A minibinder against a spider Rho GTPase

The target is a Rho GTPase from an orb-weaver spider (Araneidae), possibly one domain of the full protein. The site combines a short helical stretch with surrounding loops, and the starting binder was a 78-residue design with three helices.

Target sequence: MTTKKEDSCIRNDSNDRKSVKILILGDFGIGKTSIIKTYLELDYTPDDEENIFEEYRARIKYNGNEIDVGLYDSSPGPSAPERRKCYPSDVNTVLICFSIPHHESLKSVYNLWIHEVRAHYGKLMPIFLVGLRSDLRLFKSHIDGSHIHFDFRMVEKSEAEDIYIKYHFHGDYMECSAYDRSSVVNVINEAFFAAMRD

Starting binder: MSLEEKIKENVEELKKLFKEFLKDNPGVDLEIYIRQMAELLAYILYGSDFKKIGKFLKEVEKNLPDIIEEMEEFLKEN

Co-folded model of the target and the binder:
Amino acid sequence: MTTKKEDSCIRNDSNDRKSVKILILGDFGIGKTSIIKTYLELDYTPDDEENIFEEYRARIKYNGNEIDVGLYDSSPGPSAPERRKCYPSDVNTVLICFSIPHHESLKSVYNLWIHEVRAHYGKLMPIFLVGLRSDLRLFKSHIDGSHIHFDFRMVEKSEAEDIYIKYHFHGDYMECSAYDRSSVVNVINEAFFAAMRD
Amino acid sequence: MSLEEKIKENVEELKKLFKEFLKDNPGVDLEIYIRQMAELLAYILYGSDFKKIGKFLKEVEKNLPDIIEEMEEFLKEN
């Protein structure tokens, strides 16, 4: 049994929240697990099993309290037999992710994910748009000028911004990379603060 | 040509692309940037075929010390 005491400030109930659950949603294979493990400072495990849903746990200090944070790594497939398990009932914030080099993953955001999240969680759920693999933008000019793939193109920031505006995502459009932990921390913190603010 | 032979051919293509990148960016951390470019190239070559992506990236990791040595030699000559 912990001896922790409730801290003194009496404000609204959202400031006294003891746990936050963040759903990190997107197509399989876009790098969601890498982002979570980078945040948690865990080694990447070469697990060959296909993961459509996993829960990770963290703690964040907020106003003198330690808040338990659940990070749900969710990649529901169109035919997965346990698809509903990928949308836990206690989610406070949703990050809908796509992969910057994978244009089809952005199409999944506006053709599928945003609509499912709103249908499942309702209109008031804070939903952020997050572009993963921002590190790969560095190679764009060398790939675009190569003979390898004449019709490859990354998602441009302006395209993501247009989707962010059109579908009324919360906050600002964000990008991050598992190779830049501070970018990941910023994304998780924004989702956390949105849940704490109501 | 077998999948294994094609994968090895694509590892050679990675080396060619990375040498072009190094001409403009000679001071980068070779290990990190080789991995990053390999991940991008895997996506371009194999799309959403994650089994082929995984096989390609495993082959890159297997050869990573040799690839780094080749890039270090390239930098000395250029």
């Amino acid at each position: 049994m912990t001896t922790k005491k409730e801290d003194s400030c009496i404000r609204n109930d959202s400031n006294d929240r003891k746990s936050v659950k963040i759903l990190i949603l997107g197509d399989f294979g876009i790098g969601k697990t890498s982002i979570i493990k980078t945040y948690l400072e865990l080694d990447y495990t070469p697990d060959d099993e296909e993961n459509i849903f996993e829960e990770y746990r963290a703690r964040i200090k907020y106003n003198g309290n330690e808040i338990d944070v659940g990070l749900y790594d969710s990649s529901p497939g169109p035919s997965a037999p346990e698809r509903r398990k990928c949308y836990p009932s206690d989610v406070n914030t949703v990050l809908i992710c796509f992969s910057i080099p994978h244009h089809e993953s952005l199409k999944s955001v506006y053709n599928l994910w945003i609509h499912e999240v709103r249908a499942h969680y309702g209109k008031l759920m804070p939903i952020f748009l997050v572009g993963l693999r921002s590190d790969l933008r560095l190679f764009k000019s060398h790939i675009d000028g190569s003979h390898i793939h004449f019709d490859f193109r990354m998602v441009e920031k302006s395209e993501a911004e247009d989707i962010y505006i059109k579908y009324h995502f919360h906050g600002d459009y964000m990008e991050c990379s598992a190779y830049d932990r501070s970018s990941v921390v910023n994304v998780i913190n924004e989702a956390f603060f949105a849940a704490m603010r109501d | 040509m077998s999948l294994e032979e094609k994968i090895k051919e694509n590892v050679e293509e990675l080396k060619k692309l990375f040498k072009e990148f190094l001409k403009d960016n000679p001071g980068v951390d070779l290990e990190i940037y080789i991995r990053q470019m390999a991940e991008l190239l895997a996506y371009i070559l194999y799309g959403s075929d994650f089994k082929k992506i995984g096989k390609f990236l495993k082959e890159v990791e297997k050869n990573l010390p040799d690839i780094i040595e080749e890039m270090e030699e390239f930098l000395k000559e250029n």

The target's helical stretch presented Asp135, Leu136, Leu138, Phe139, Lys140, His142 and Ile143. Its loops supplied Phe28, Gly29, Pro101, His102, Arg133, Tyr179 and several residues from Ser146 to Met154. All structures here were modeled, so every effect on binding is a prediction rather than a measurement. Each round edited the baseline, meaning the best design up to that point.

Round 1. The edit p.Leu14Phe replaced a helix 1 leucine that had no steady contact with the target. The result was likely a far poorer binder than the baseline, and was dropped. The phenylalanine made no steady contact either, so the interface did not explain the loss.

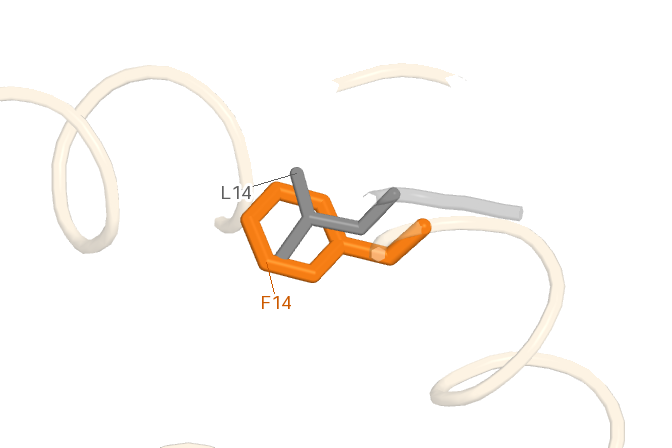
The p.Leu14Phe edit, with no target residue near enough to draw; close-ups show old side chains in gray, new ones in orange and target residues in blue. These views use one predicted model apiece and draw its polar contacts as dashes; only those that persist from model to model count as bonds in the text.

Round 2. In p.Leu14Phe + p.Gln36Arg, the same edit was joined by one in helix 2, where Gln36 had hydrogen-bonded to target Asp135 and lain against Phe139 and Tyr179. The pair left the binder stronger in the prediction and became the baseline. Arg36 formed a salt bridge with Asp135 and kept both aromatic neighbors, while binder Tyr43 gained a hydrogen bond to target Arg133. Phe14 still had no steady partner. Comparison with round 1 points to the arginine, probably because it complemented the aspartate's charge.

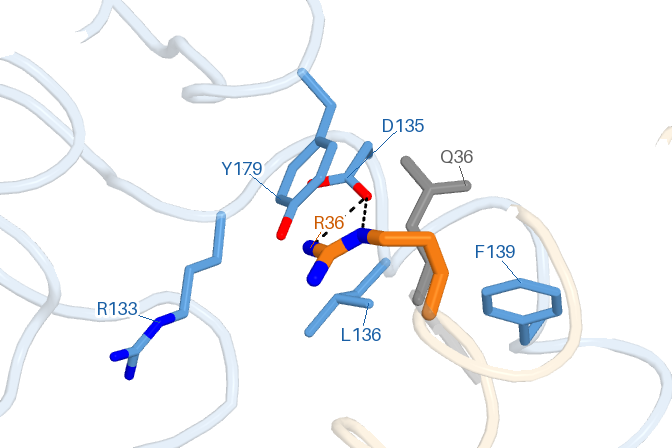
The p.Gln36Arg edit with target Arg133, Asp135, Leu136, Phe139 and Tyr179.

Round 3. Next came p.Phe21Tyr + p.Leu40Pro. In helix 1, Phe21 had rested on target Phe139 and His142; in helix 2, Leu40 had touched target Leu136, Phe139, Ile143, Phe152 and Met154. Predicted binding was much lower, and the baseline stood. The variant could not be placed reliably on the target. Proline plausibly disrupted helix 2, though the tyrosine's share could not be separated.

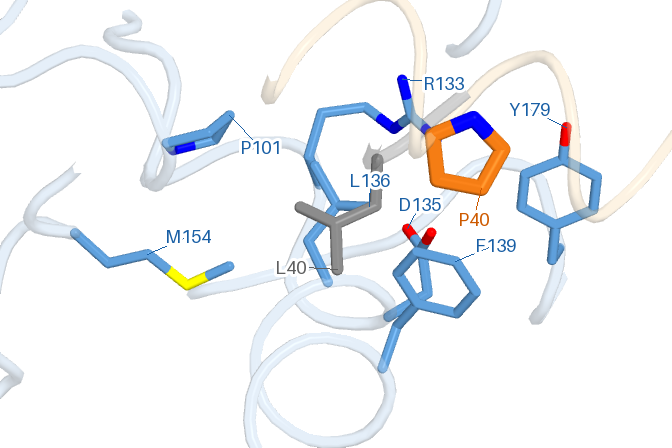
The p.Leu40Pro edit with nearby target residues, including Leu136, Phe139 and Met154.

Round 4. The edit p.Asn10Trp changed a helix 1 residue with no regular partner on the target. This was likely a better binder than the baseline, and was carried forward. Trp10 found no partner either, but binder Phe14 now reached target Ile148, and the backbone of binder Leu17 hydrogen-bonded to target His142 as binder Asp24 let go of it. The benefit may have come indirectly, through how helix 1 sat.

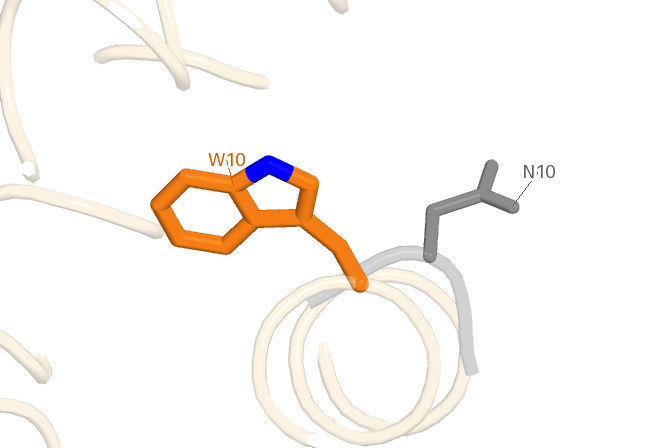
The p.Asn10Trp edit, with no target residue close enough to show.

Round 5. The edit p.Gly54Ser added a small side chain in helix 3, where the glycine had made no lasting target contact. It left the binder about equally good in the prediction and was not kept. The serine also stayed clear of the target, consistent with the lack of effect.

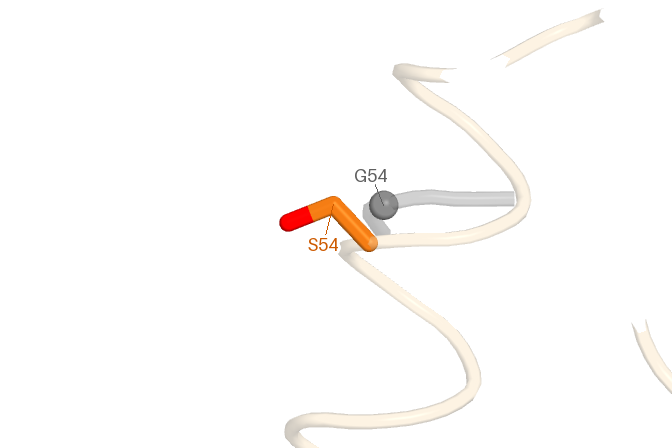
The p.Gly54Ser edit, with no target residue within drawing range.

Round 6. Also in helix 3, p.Phe50Tyr altered a ring that had lain on target Gly29. Predicted binding held steady, so the phenylalanine stayed. Tyr50 lay on the same glycine, suggesting that the ring did the work and the hydroxyl added little.

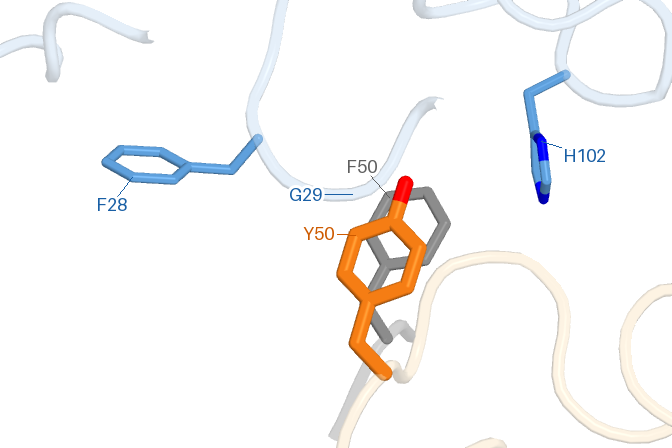
The p.Phe50Tyr edit with target Phe28, Gly29 and His102.

Round 7. In helix 2, p.Tyr33Leu replaced a tyrosine that had leaned on target Phe139. The variant was likely a better binder and became the baseline. Leu33 kept that contact, while binder Leu17 exchanged its backbone hydrogen bond to target His142 for packing against Ile143. A compact, nonpolar, helix-favoring side chain may have fitted more comfortably beside Phe139.

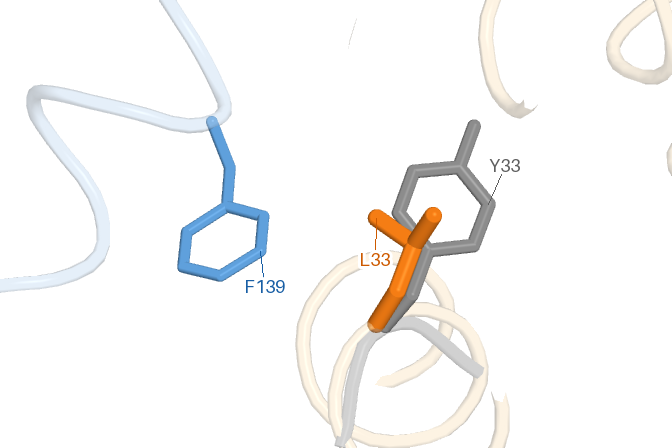
The p.Tyr33Leu edit with target Phe139.

Round 8. The pair p.Asp24Tyr + p.Arg36His changed two charged residues. Asp24, in helix 1, had regained its hydrogen bond to target His142, and Arg36 had bridged to target Asp135 while touching Leu136, Phe139 and Tyr179. The edits left a far weaker predicted binder and were discarded. No trustworthy binding position emerged. Histidine, shorter and mostly neutral, would struggle to keep the salt bridge, but either edit could have been responsible.

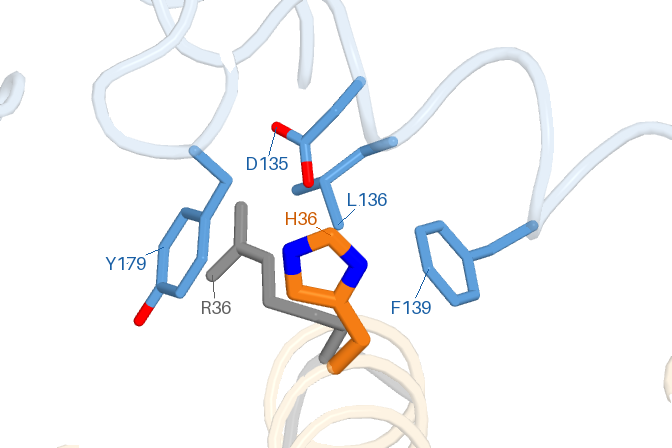
The p.Arg36His edit, laid onto the earlier design's pose, with target Asp135, Leu136, Phe139 and Tyr179.

Round 9. With p.Phe50Leu, the ring over target Gly29 became a branched aliphatic side chain. Computed binding was much lower, and Phe50 was retained. Leu50 only grazed target Phe28 and His102. Since tyrosine was tolerated, this spot probably needs a flat ring, which can lie close against a glycine's exposed backbone.

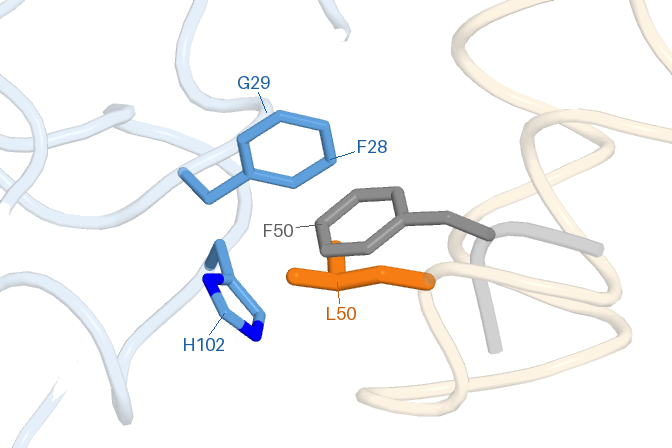
The p.Phe50Leu edit with target Phe28, Gly29 and His102.

Round 10. In p.Leu17Arg + p.Leu33Met, helix 1 gave up a leucine touching target His142 and Ile143, and helix 2 one touching target Phe139. This was likely a poorer binder than the baseline, and was set aside. Arg17 merely brushed target His142, Ser146 and His147, and Met33 hardly met Phe139. Both flexible side chains seemed to pack less snugly, and neither could be blamed alone.

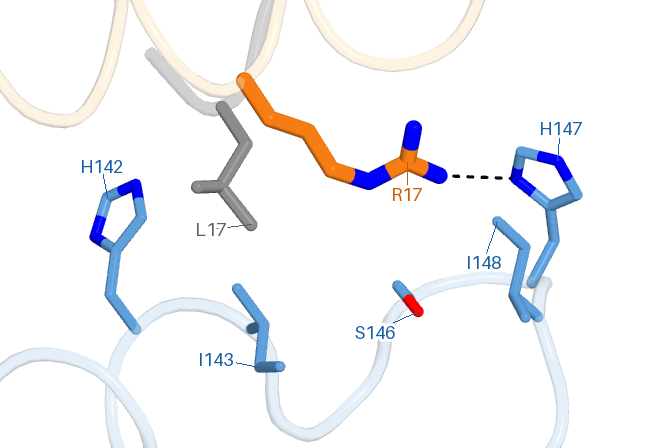
The p.Leu17Arg edit with target His142, Ile143, Ser146, His147 and Ile148.

Round 11. The edits were p.Asn25Val + p.Tyr43Phe. Asn25, in a loop, had hydrogen-bonded to target His142; Tyr43, in helix 2, had nestled against target Pro101, His102, Arg133 and Leu136, hydrogen-bonding to the arginine. The pair left the binder weaker in the prediction and was not adopted. Phe43 preserved the packing without the hydrogen bond, and Val25 only skimmed target Leu138 and His142. Losing either polar contact, or both, could account for the drop.

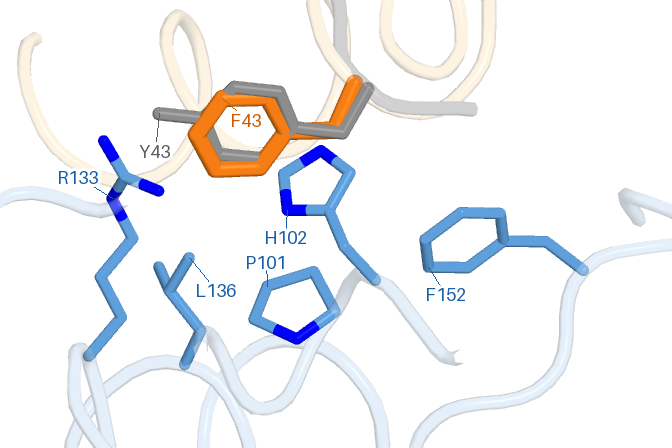
The p.Tyr43Phe edit with target Pro101, His102, Arg133, Leu136 and Phe152.

Round 12. In p.Asp24Lys + p.Tyr43His, that tyrosine changed alongside the aspartate bonded to target His142. Predicted binding was far lower, and the baseline remained. Lys24 scarcely reached His142, and His43 held only target Pro101. The smaller ring probably underfilled its niche, although the charge reversal may have mattered too.

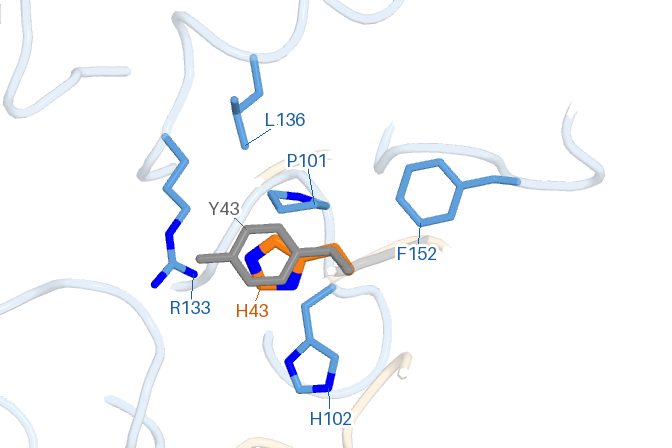
The p.Tyr43His edit with target Pro101, His102, Arg133, Leu136 and Phe152.

Round 13. The edit p.Glu39Gln neutralized a helix 2 glutamate that had formed a salt bridge with target Arg133. The result was likely a much poorer binder, and was rejected. Its placement on the target became uncertain. Because glutamine is nearly the same shape, the missing charge was the likely cause.

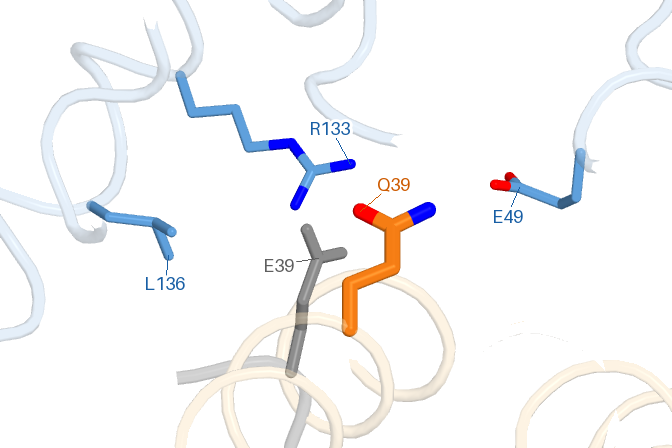
The p.Glu39Gln edit with target Glu49, Arg133 and Leu136.

Round 14. The edit p.Gly47Ala added a methyl group to a loop glycine whose backbone had hydrogen-bonded to target His102. It left the binder much weaker in the prediction, so the glycine stayed. Ala47 lost the bond and made only glancing contact with His102. The turn may need a backbone conformation that glycine adopts more easily.

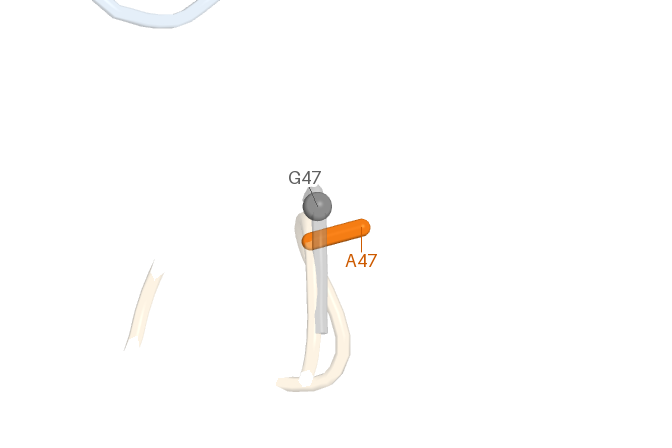
The p.Gly47Ala edit, with no target residue close enough to appear.

Round 15. Next was p.Glu13Ala + p.Leu40Phe. Glu13, in helix 1, had only brushed target His147 and Ile148, while Leu40 now sat against target Phe139 and Lys140. Computed binding was far lower, and neither edit was kept. Ala13 remained marginal, and Phe40 touched target Leu136, Ile143, Phe152 and Met154 instead of the leucine's partners. The larger ring may have strained the fit, though its effect was not isolated.

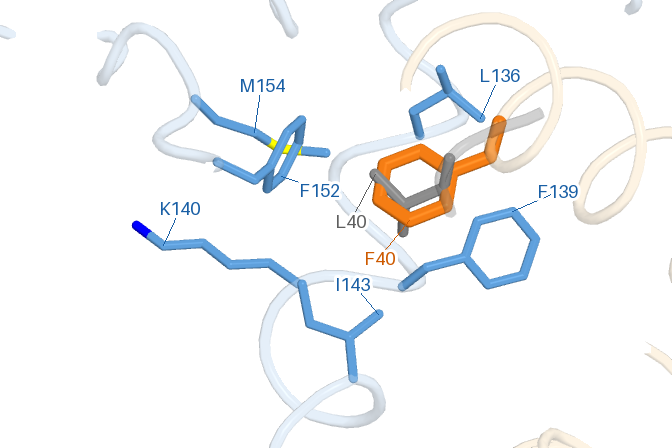
The p.Leu40Phe edit with target Leu136, Phe139, Lys140, Ile143, Phe152 and Met154.

Round 16. In helix 2, p.Ile44Trp enlarged a side chain that had rested on target Phe150 and Phe152. The variant was likely on par with the baseline, which stayed. Trp44 met the same rings, but binder Phe14 and Leu41 lost touch with Phe150, so the extra bulk seemed to redistribute packing without improving it.

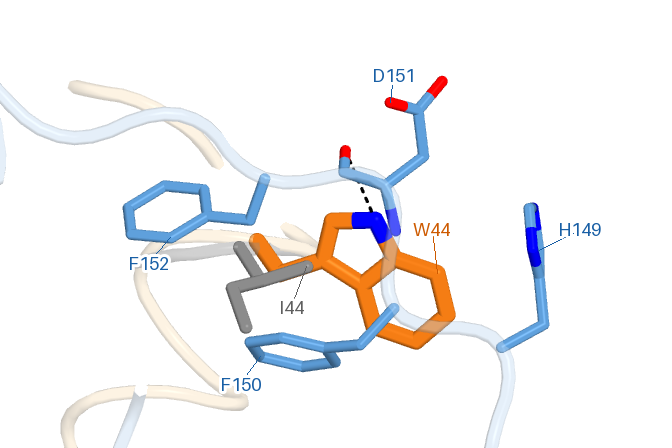
The p.Ile44Trp edit with target His149, Phe150, Asp151 and Phe152.

Round 17. The edit p.Leu40Asn made the side chain beside target Phe139 and Lys140 polar. It left a far weaker predicted binder and was dropped. The model offered no dependable docking. An amide was probably costly to bury in this largely hydrophobic patch.

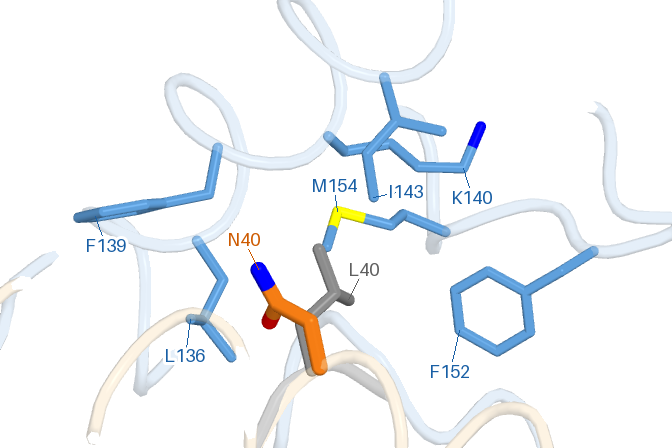
The p.Leu40Asn edit, laid onto the earlier design's pose, with target residues including Leu136, Phe139, Lys140 and Ile143.

The best design was that of round 7, carrying p.Asn10Trp + p.Leu14Phe + p.Tyr33Leu + p.Gln36Arg. It was predicted to bind far better than the start, with a confidently modeled interface in which Phe14 had come to lie against target Ile143, Ile148 and Phe150.

Final binder: MSLEEKIKEWVEEFKKLFKEFLKDNPGVDLEILIRRMAELLAYILYGSDFKKIGKFLKEVEKNLPDIIEEMEEFLKEN

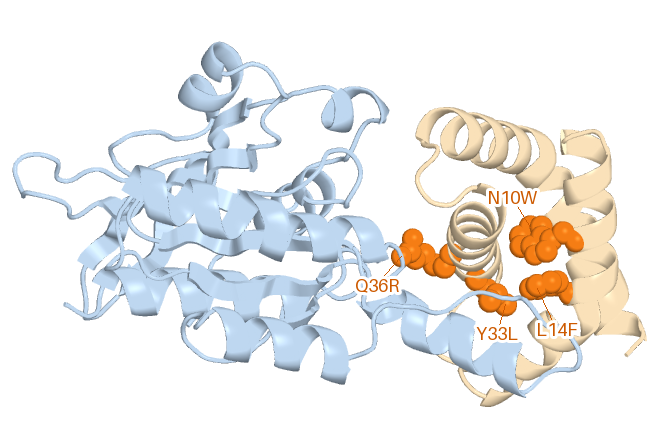
The final complex, with the target in pale blue, the binder in pale orange and side chains that differ from the start as orange spheres.

Against this target, the predictions favor a hydrophobic face anchored by complementary charges: binder Arg36 against target Asp135, and binder Glu39 against target Arg133. Target Phe139 and Ile143 suit nonpolar partners, with leucine preferred at binder positions 17, 33 and 40, while binder position 44 accepts isoleucine or tryptophan. Binder Trp10 helps without a direct contact.

At the edges, the models favor an aromatic ring at binder position 50 over target Gly29, and glycine at 47 beside target His102. On the evidence of paired edits only, they also favor binder Tyr43 by target Arg133, and binder Asp24 and Asn25 by target His142. They argue against removing either anchoring charge, placing a polar residue or probably proline at binder position 40, and introducing Phe14 on its own.